User: The target is the PqqD family peptide modification chaperone from Microbacterium esteraromaticum.

Target sequence: MRIADSVAWTDNGGRVVVLDLAEPASAPIALEASAASIWHEIAGRDDIRIDALLTSLASAFETTESEIRQDVETVVARLVESRLLVP

Starting nanobody, numbered sequentially along the chain: EVQLVESGGGLVQAGGSLRLSCAASGSTDNAFIMRWYRQAPGKQRELVASISLSGVTRYVDSVKGRFTISRDNAENTLYLQMNSLKPEDTAVYYCWDLYMGVNSYKYWGQGTQVTVSS

Folding the sequences together gives this model.
Amino acid sequence: MRIADSVAWTDNGGRVVVLDLAEPASAPIALEASAASIWHEIAGRDDIRIDALLTSLASAFETTESEIRQDVETVVARLVESRLLVP
Amino acid sequence: EVQLVESGGGLVQAGGSLRLSCAASGSTDNAFIMRWYRQAPGKQRELVASISLSGVTRYVDSVKGRFTISRDNAENTLYLQMNSLKPEDTAVYYCWDLYMGVNSYKYWGQGTQVTVSS
Repeated sequence: MRIADSVAWTDNGGRVVVLDLAEPASAPIALEASAASIWHEIAGRDDIRIDALLTSLASAFETTESEIRQDVETVVARLVESRLLVP
Repeated sequence: EVQLVESGGGLVQAGGSLRLSCAASGSTDNAFIMRWYRQAPGKQRELVASISLSGVTRYVDSVKGRFTISRDNAENTLYLQMNSLKPEDTAVYYCWDLYMGVNSYKYWGQGTQVTVSS
């Protein structure tokens, strides 16, 4: 998965502000908390699989993949549904 | 800056119960992962229980079935219900929170003493 080519983003006040430039009617979206962390982990890679994302996040937060899988998958699914991520 | 304050520790007879609380102040967000650790005299600090934002729990084997971790996201508060307490549970109990965002932060509480007499 990777960030869609048409998406611009920047950090602002502890959030990630995201805009889909291919959608002329779209408003900016603020990603907070886990969504911001997950976004940054994906943005630091050219293309990342969900298992590699979970391994990286679990290592960074000194936790296990099983403890965080449900929360991470929920966020990723919402970002894909919003067309901000490409599977 | 987040501050964590534990409460509910004390002296209890073996077989008794205690409920620990940990209140977080200084953040508008919920912690992603919250944990209880404990440190007995002369031992290293050890994980007791962990809970994710969605409620996925994990326990060390020695407390399974006796301890229950829970969280109240509206009040940003962590709990540990401790039942069937044993002298081996005697320790200082610490809460630990992980906050995610553009940056991530980990916070420790000051600890609360739990003493279980035989």

All structures and effects on binding here are computed, not measured.

What does p.Arg58Trp do in the binder's CDR2?

Model: Arg58 forms a salt bridge with Glu67, on a target helix. With tryptophan there, predicted binding is far weaker, and the binder cannot be placed reliably. The likely cause is that a bulky, neutral ring cannot replace the charge pairing.

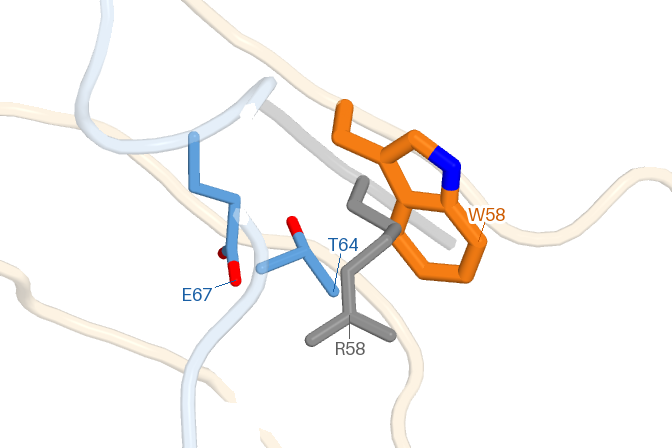
The p.Arg58Trp site near target Thr64 and Glu67, with the old side chain in gray, the new one in orange and target residues in blue. Dashes in these pictures mark polar contacts in a single prediction; the discussion ignores those that don't recur across predictions.

User: What about p.Leu98Asn with p.Ser104Val, in CDR3?

Model: Both original residues lie against target Phe61. The pair brings a large predicted loss, with no dependable structure of the complex. Polar asparagine may be a poor partner for the aromatic ring, though its effect cannot be separated from the valine's.

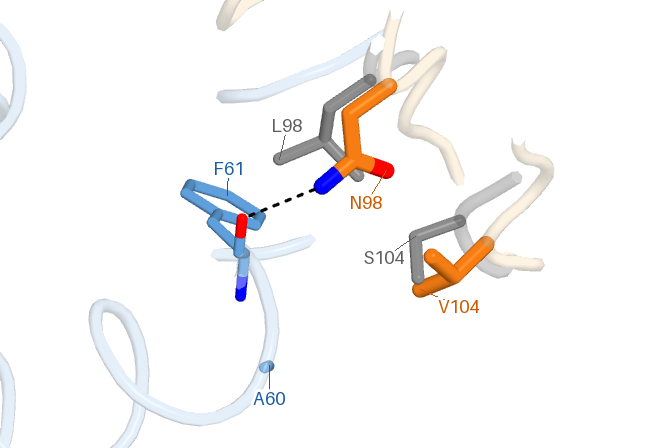
Mutations p.Leu98Asn and p.Ser104Val beside target Ala60 and Phe61.

User: How does the CDR2 pair p.Leu53Met and p.Ser54Ala fare?

Model: Leu53 only grazes target Asp71, while Ser54 hydrogen-bonds to it through both backbone and side chain. The modelled interaction gets weaker. Met53 remains marginal, and Ala54 keeps the backbone bond and touches target Gln70. The missing hydroxyl bond is the likeliest explanation, although both mutations could contribute.

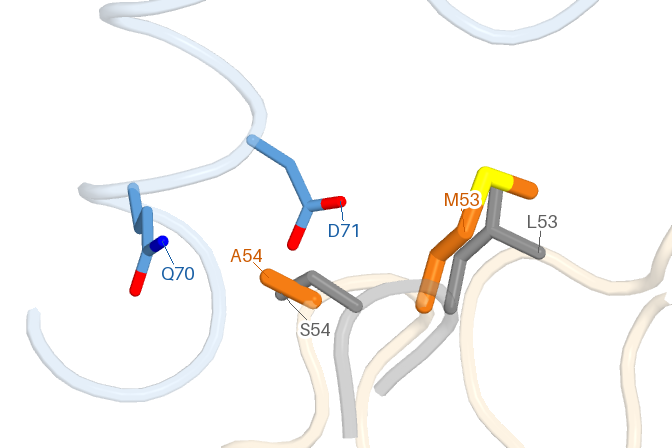
Mutations p.Ser54Ala and p.Leu53Met with target Gln70 and Asp71.

User: And p.Gly101Ser in CDR3?

Model: The backbone of Gly101 hydrogen-bonds to target Ser37 and to the backbone of target Ala33. Serine is expected to reduce affinity. Its contacts are uncertain, but such a close approach between main chains may leave little room for even a small side chain.

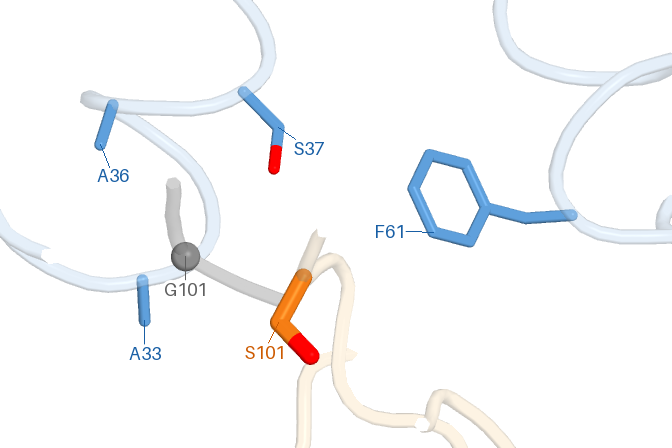
The p.Gly101Ser site among target Ala33, Ala36, Ser37 and Phe61.

User: Suppose a variant combines p.Ser50Tyr, p.Ser54His and p.Met100Arg.

Model: In the parent, still the starting design, Ser50 hydrogen-bonds to target Glu67 and Ser54 to target Asp71, while Met100 rests on target Ser34, Ser37 and Phe61. Predicted affinity decreases sharply, and no trustworthy pose emerges. Rings may crowd the serine sites, and arginine may put a charge where a nonpolar chain fits better, but no single mutation can be blamed.

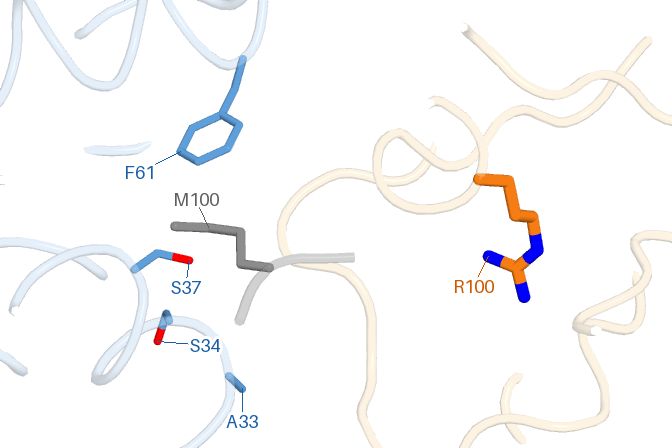
Mutation p.Met100Arg, with the variant laid onto the parent's pose, near target Ala33, Ser34, Ser37 and Phe61.

User: What happens with p.Gly101Leu?

Model: This replaces the glycine whose backbone bonds to target Ala33 and Ser37. The predicted loss is large, and the binding geometry is unresolved. Leucine costs more than serine does, which fits the idea of a tight space.

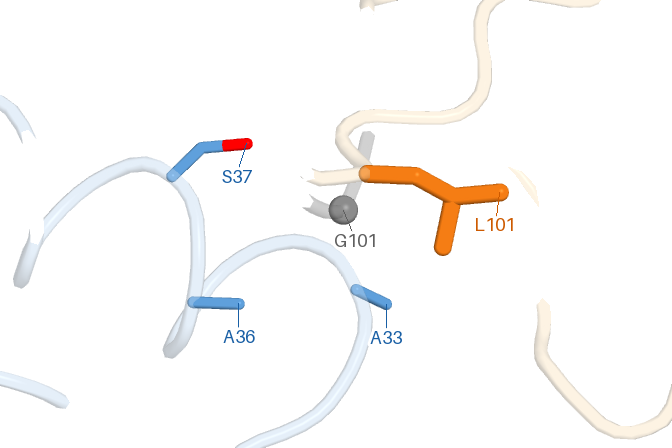
The p.Gly101Leu site with target Ala33, Ala36 and Ser37.

User: And p.Val102Asp, one position along?

Model: Val102 nestles against target Asp11, Gly14 and Arg15, in a region of strands and loop. The modelled interaction gets much weaker, leaving no reliable placement. Aspartate removes a nonpolar contact and may be repelled by Asp11, despite the nearby arginine.

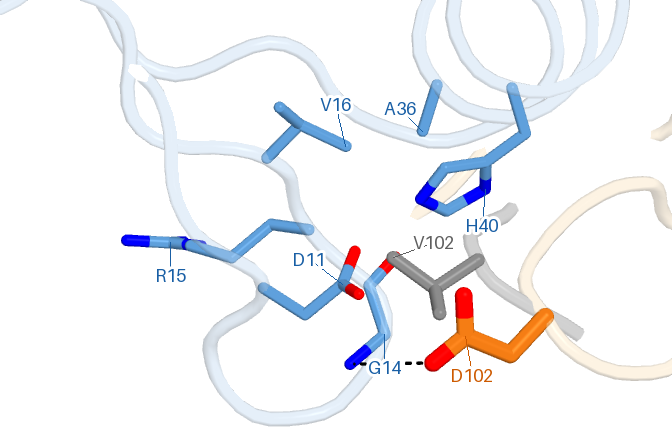
Mutation p.Val102Asp amid target Asp11, Gly14, Arg15, Val16, Ala36 and His40.

User: What comes of p.Ser50Tyr, p.Ser54Asp and p.Gly101Asn together?

Model: The two serines bond to target Glu67 and Asp71 respectively, and the glycine to target Ala33 and Ser37. This variant is expected to reduce affinity greatly. Its contacts cannot be read with confidence, but crowding at binder positions 50 and 101 is plausible, as is repulsion between Asp54 and target Asp71.

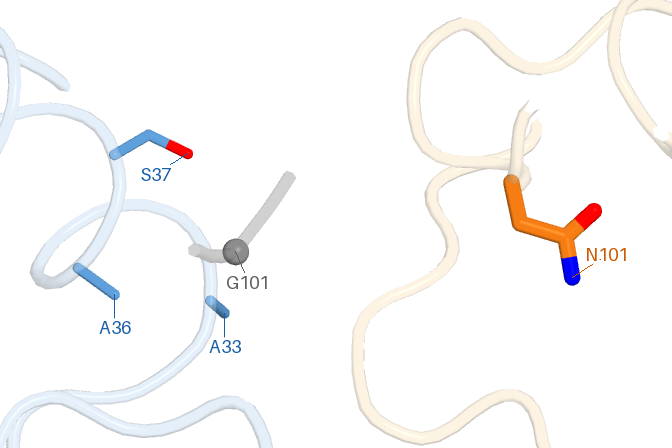
Mutation p.Gly101Asn, with the variant superimposed on the parent's pose, beside target Ala33, Ala36 and Ser37.

User: How about p.Ser52Asp, p.Leu53Arg and p.Leu98Arg?

Model: Ser52 touches target Glu67 and hydrogen-bonds to target Asp71, Leu53 brushes that same aspartate, and Leu98 meets target Phe61. Predicted binding is much weaker, with no settled pose. An acid between two target acids is probably unfavorable, and so is losing the leucine's hydrophobic contact, though the effects are entangled.

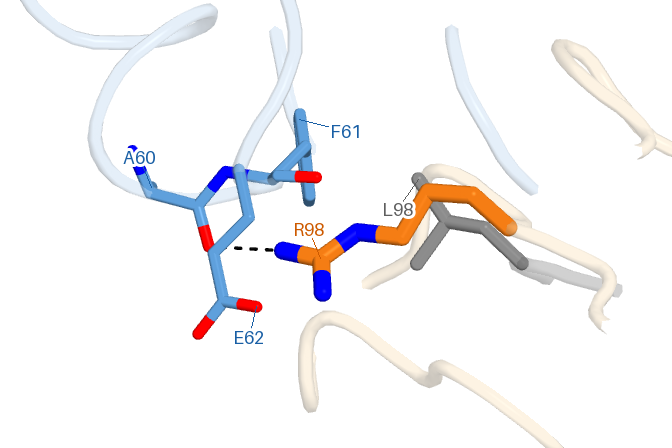
The p.Leu98Arg site near target Ala60, Phe61 and Glu62.

User: What do p.Ile33Asn, p.Arg35Thr and p.Val102Ile do as a set?

Model: In CDR1, Ile33 leans on target Thr63 and Arg35 hydrogen-bonds to the backbone of target Glu62. Val102 contacts target Asp11, Gly14 and Arg15. The result is a large predicted loss, and the arrangement of the complex is uncertain. Asparagine is less hydrophobic and threonine probably too short for arginine's bond, so this does not show whether Ile102 alone is tolerated.

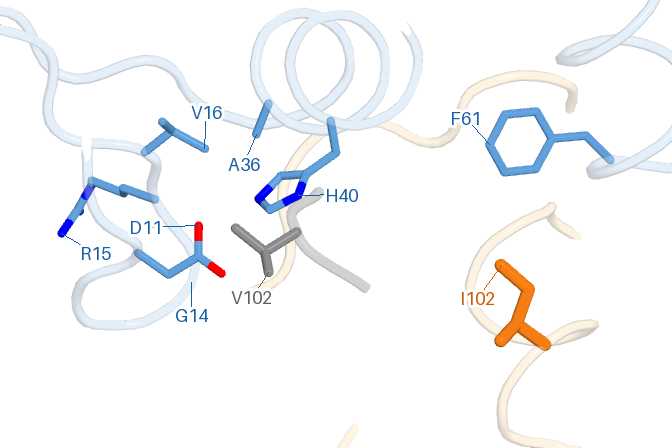
Mutation p.Val102Ile, with the variant overlaid on the parent's pose, among target residues including Asp11, Gly14 and Arg15.

User: And p.Ser54Arg by itself?

Model: Ser54 holds target Asp71 through its backbone and hydroxyl. Predicted affinity decreases steeply, and no convincing pose is found. Although arginine complements the acid's charge, the site seems to favor a short hydrogen-bond donor at the proper distance.

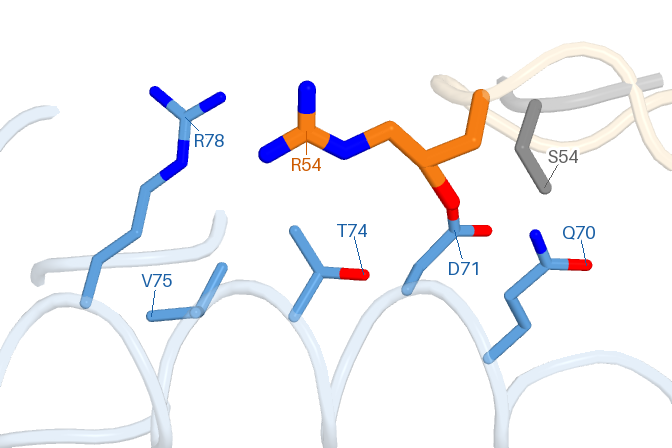
The p.Ser54Arg site with target Gln70, Asp71, Thr74, Val75 and Arg78.

User: What about p.Asp29Glu with p.Ser104Asn?

Model: Asp29, in CDR1, sits near the like charge of target Glu32, and Ser104 touches target Phe61. Predicted binding is weaker. Glu29 keeps the charge conflict, Asn104 makes no lasting contact, and binder Val102 loses touch with target Asp11. A loosened CDR3 could explain the result.

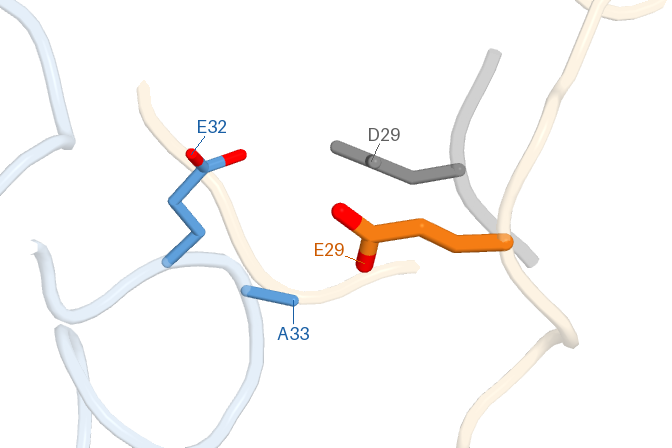
Mutation p.Asp29Glu next to target Glu32 and Ala33.

User: How does p.Met100Leu with p.Ser104Pro fare?

Model: Met100 lies across target Ser34, Ser37 and Phe61, and Ser104 shares that phenylalanine. Predicted affinity increases, and this variant becomes the parent. Leu100 keeps methionine's contacts and adds target Ala33, while Pro104 only skims target Ser37 and Phe61. Binder Val102 gains a backbone-to-backbone hydrogen bond with target Gly14. Branched leucine may fit more snugly and proline may steady the loop, but neither can be credited alone.

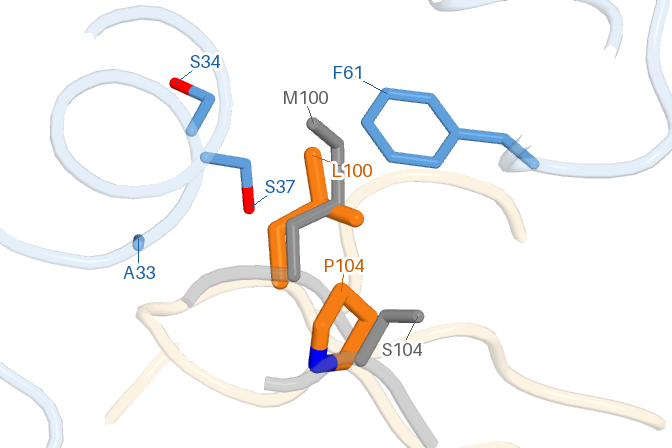
Mutations p.Met100Leu and p.Ser104Pro with target Ala33, Ser34, Ser37 and Phe61.

User: On that parent, what does p.Ile33Ala do?

Model: Ile33 sits against Thr63 in a target loop. With alanine, the modelled interaction gets far weaker and the binder's position becomes uncertain. A methyl group is probably too small to fill the space, suggesting that nonpolar bulk matters here.

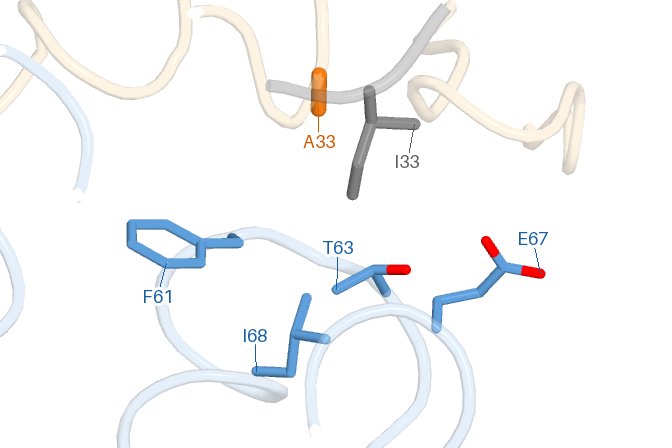
The p.Ile33Ala site near target Phe61, Thr63, Glu67 and Ile68.

User: And p.Asp29Phe, p.Ile33Leu and p.Met34Arg, all in CDR1?

Model: Asp29 is close to target Glu32, Ile33 touches target Thr63, and Met34 has no consistent target contact. Together they bring a predicted gain, so all three are carried forward. Phe29 lies against target Glu32 and Ala33, Leu33 reaches target Glu67 as well as Thr63, and Arg34 has no steady partner on the target. Binder Val56 regains the contact with Glu67 seen in the starting design. Trading charge repulsion for packing is a plausible reason, though no mutation is isolated.

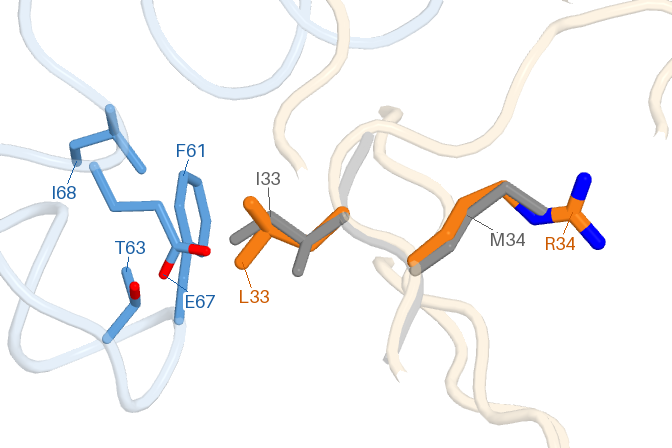
Mutations p.Ile33Leu and p.Met34Arg with target Phe61, Thr63, Glu67 and Ile68.

User: What follows from p.Ser52Tyr, p.Leu53His and p.Val56His?

Model: Ser52 hydrogen-bonds to target Asp71, Leu53 hardly reaches it, and Val56 rests on target Glu67. The combination is expected to reduce affinity substantially, so the parent stays. No reliable complex is predicted, but three rings may be too bulky where CDR2 meets the helix.

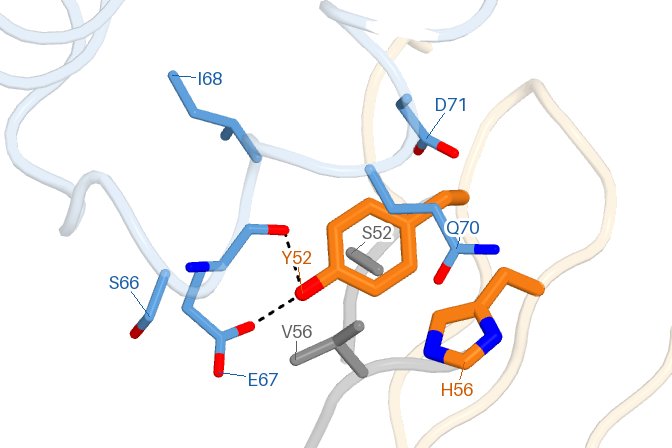
Mutations p.Ser52Tyr and p.Val56His beside target Ser66, Glu67, Ile68, Gln70 and Asp71.

User: What about p.Asn30Pro in CDR1?

Model: Asn30 makes no stable contact with the target. Predicted binding is stronger with proline, and the mutation is kept. Pro30 makes none either, so contacts do not explain the gain. It might restrict the loop to a useful shape.

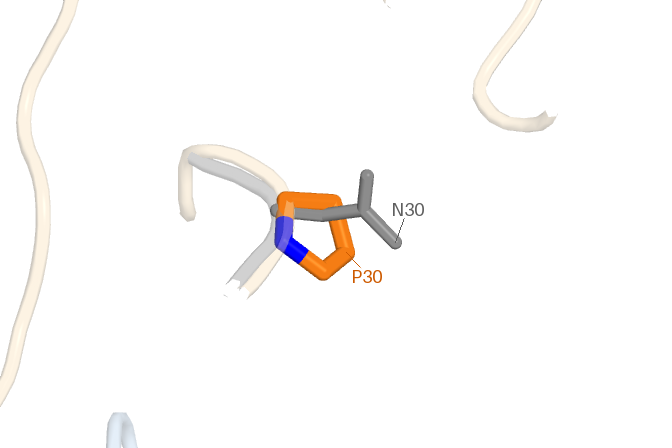
The p.Asn30Pro site, with no target residue close enough to be drawn.

User: Which design comes out best, and what does this target want from a binder?

Model: The best carries p.Asp29Phe, p.Asn30Pro, p.Ile33Leu, p.Met34Arg, p.Met100Leu and p.Ser104Pro. Its predicted binding is far stronger than the starting design's, and its interface is modelled with confidence.

Final sequence: EVQLVESGGGLVQAGGSLRLSCAASGSTFPAFLRRWYRQAPGKQRELVASISLSGVTRYVDSVKGRFTISRDNAENTLYLQMNSLKPEDTAVYYCWDLYLGVNPYKYWGQGTQVTVSS

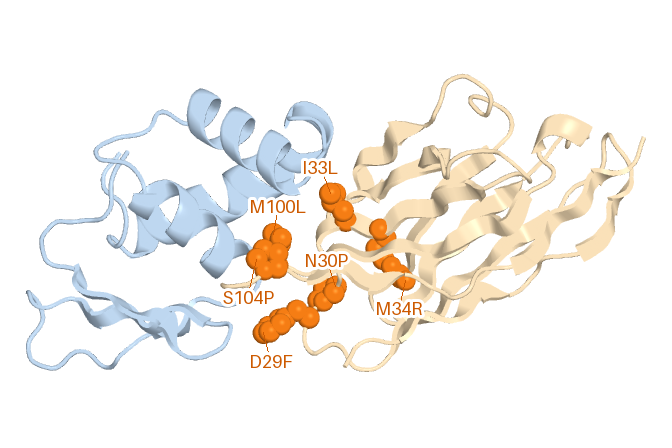
The whole final complex, with the target in pale blue, the binder in pale orange and side chains that differ from the start as orange spheres.

Facing the target's acidic helix, the predictions favor small hydrogen-bond donors and a well-placed positive charge. Binder Ser50 and Arg58 engage target Glu67, with Val56 alongside, while binder Ser52 and Ser54 bond to target Asp71. At target Glu62, binder Arg35 bonds to the backbone and Lys106 forms a salt bridge.

Around target Phe61, they favor hydrophobic side chains, supplied by binder Phe32, Leu98 and Leu100, with leucine or isoleucine at binder position 33 against target Thr63. They also favor Gly101 and Val102 in CDR3, whose backbones bond to target Ala33 and Gly14 respectively. Proline is favored at binder position 30, whereas Phe29, Leu33, Arg34, Leu100 and Pro104 have support only in combination.

The predictions argue against a side chain at binder position 101, an acid at 102, alanine at 33, arginine at 54 and tryptophan at 58. Less directly, since the mutations come in groups, they also disfavor rings or acids in place of the CDR2 serines, and polar or charged replacements for Leu98.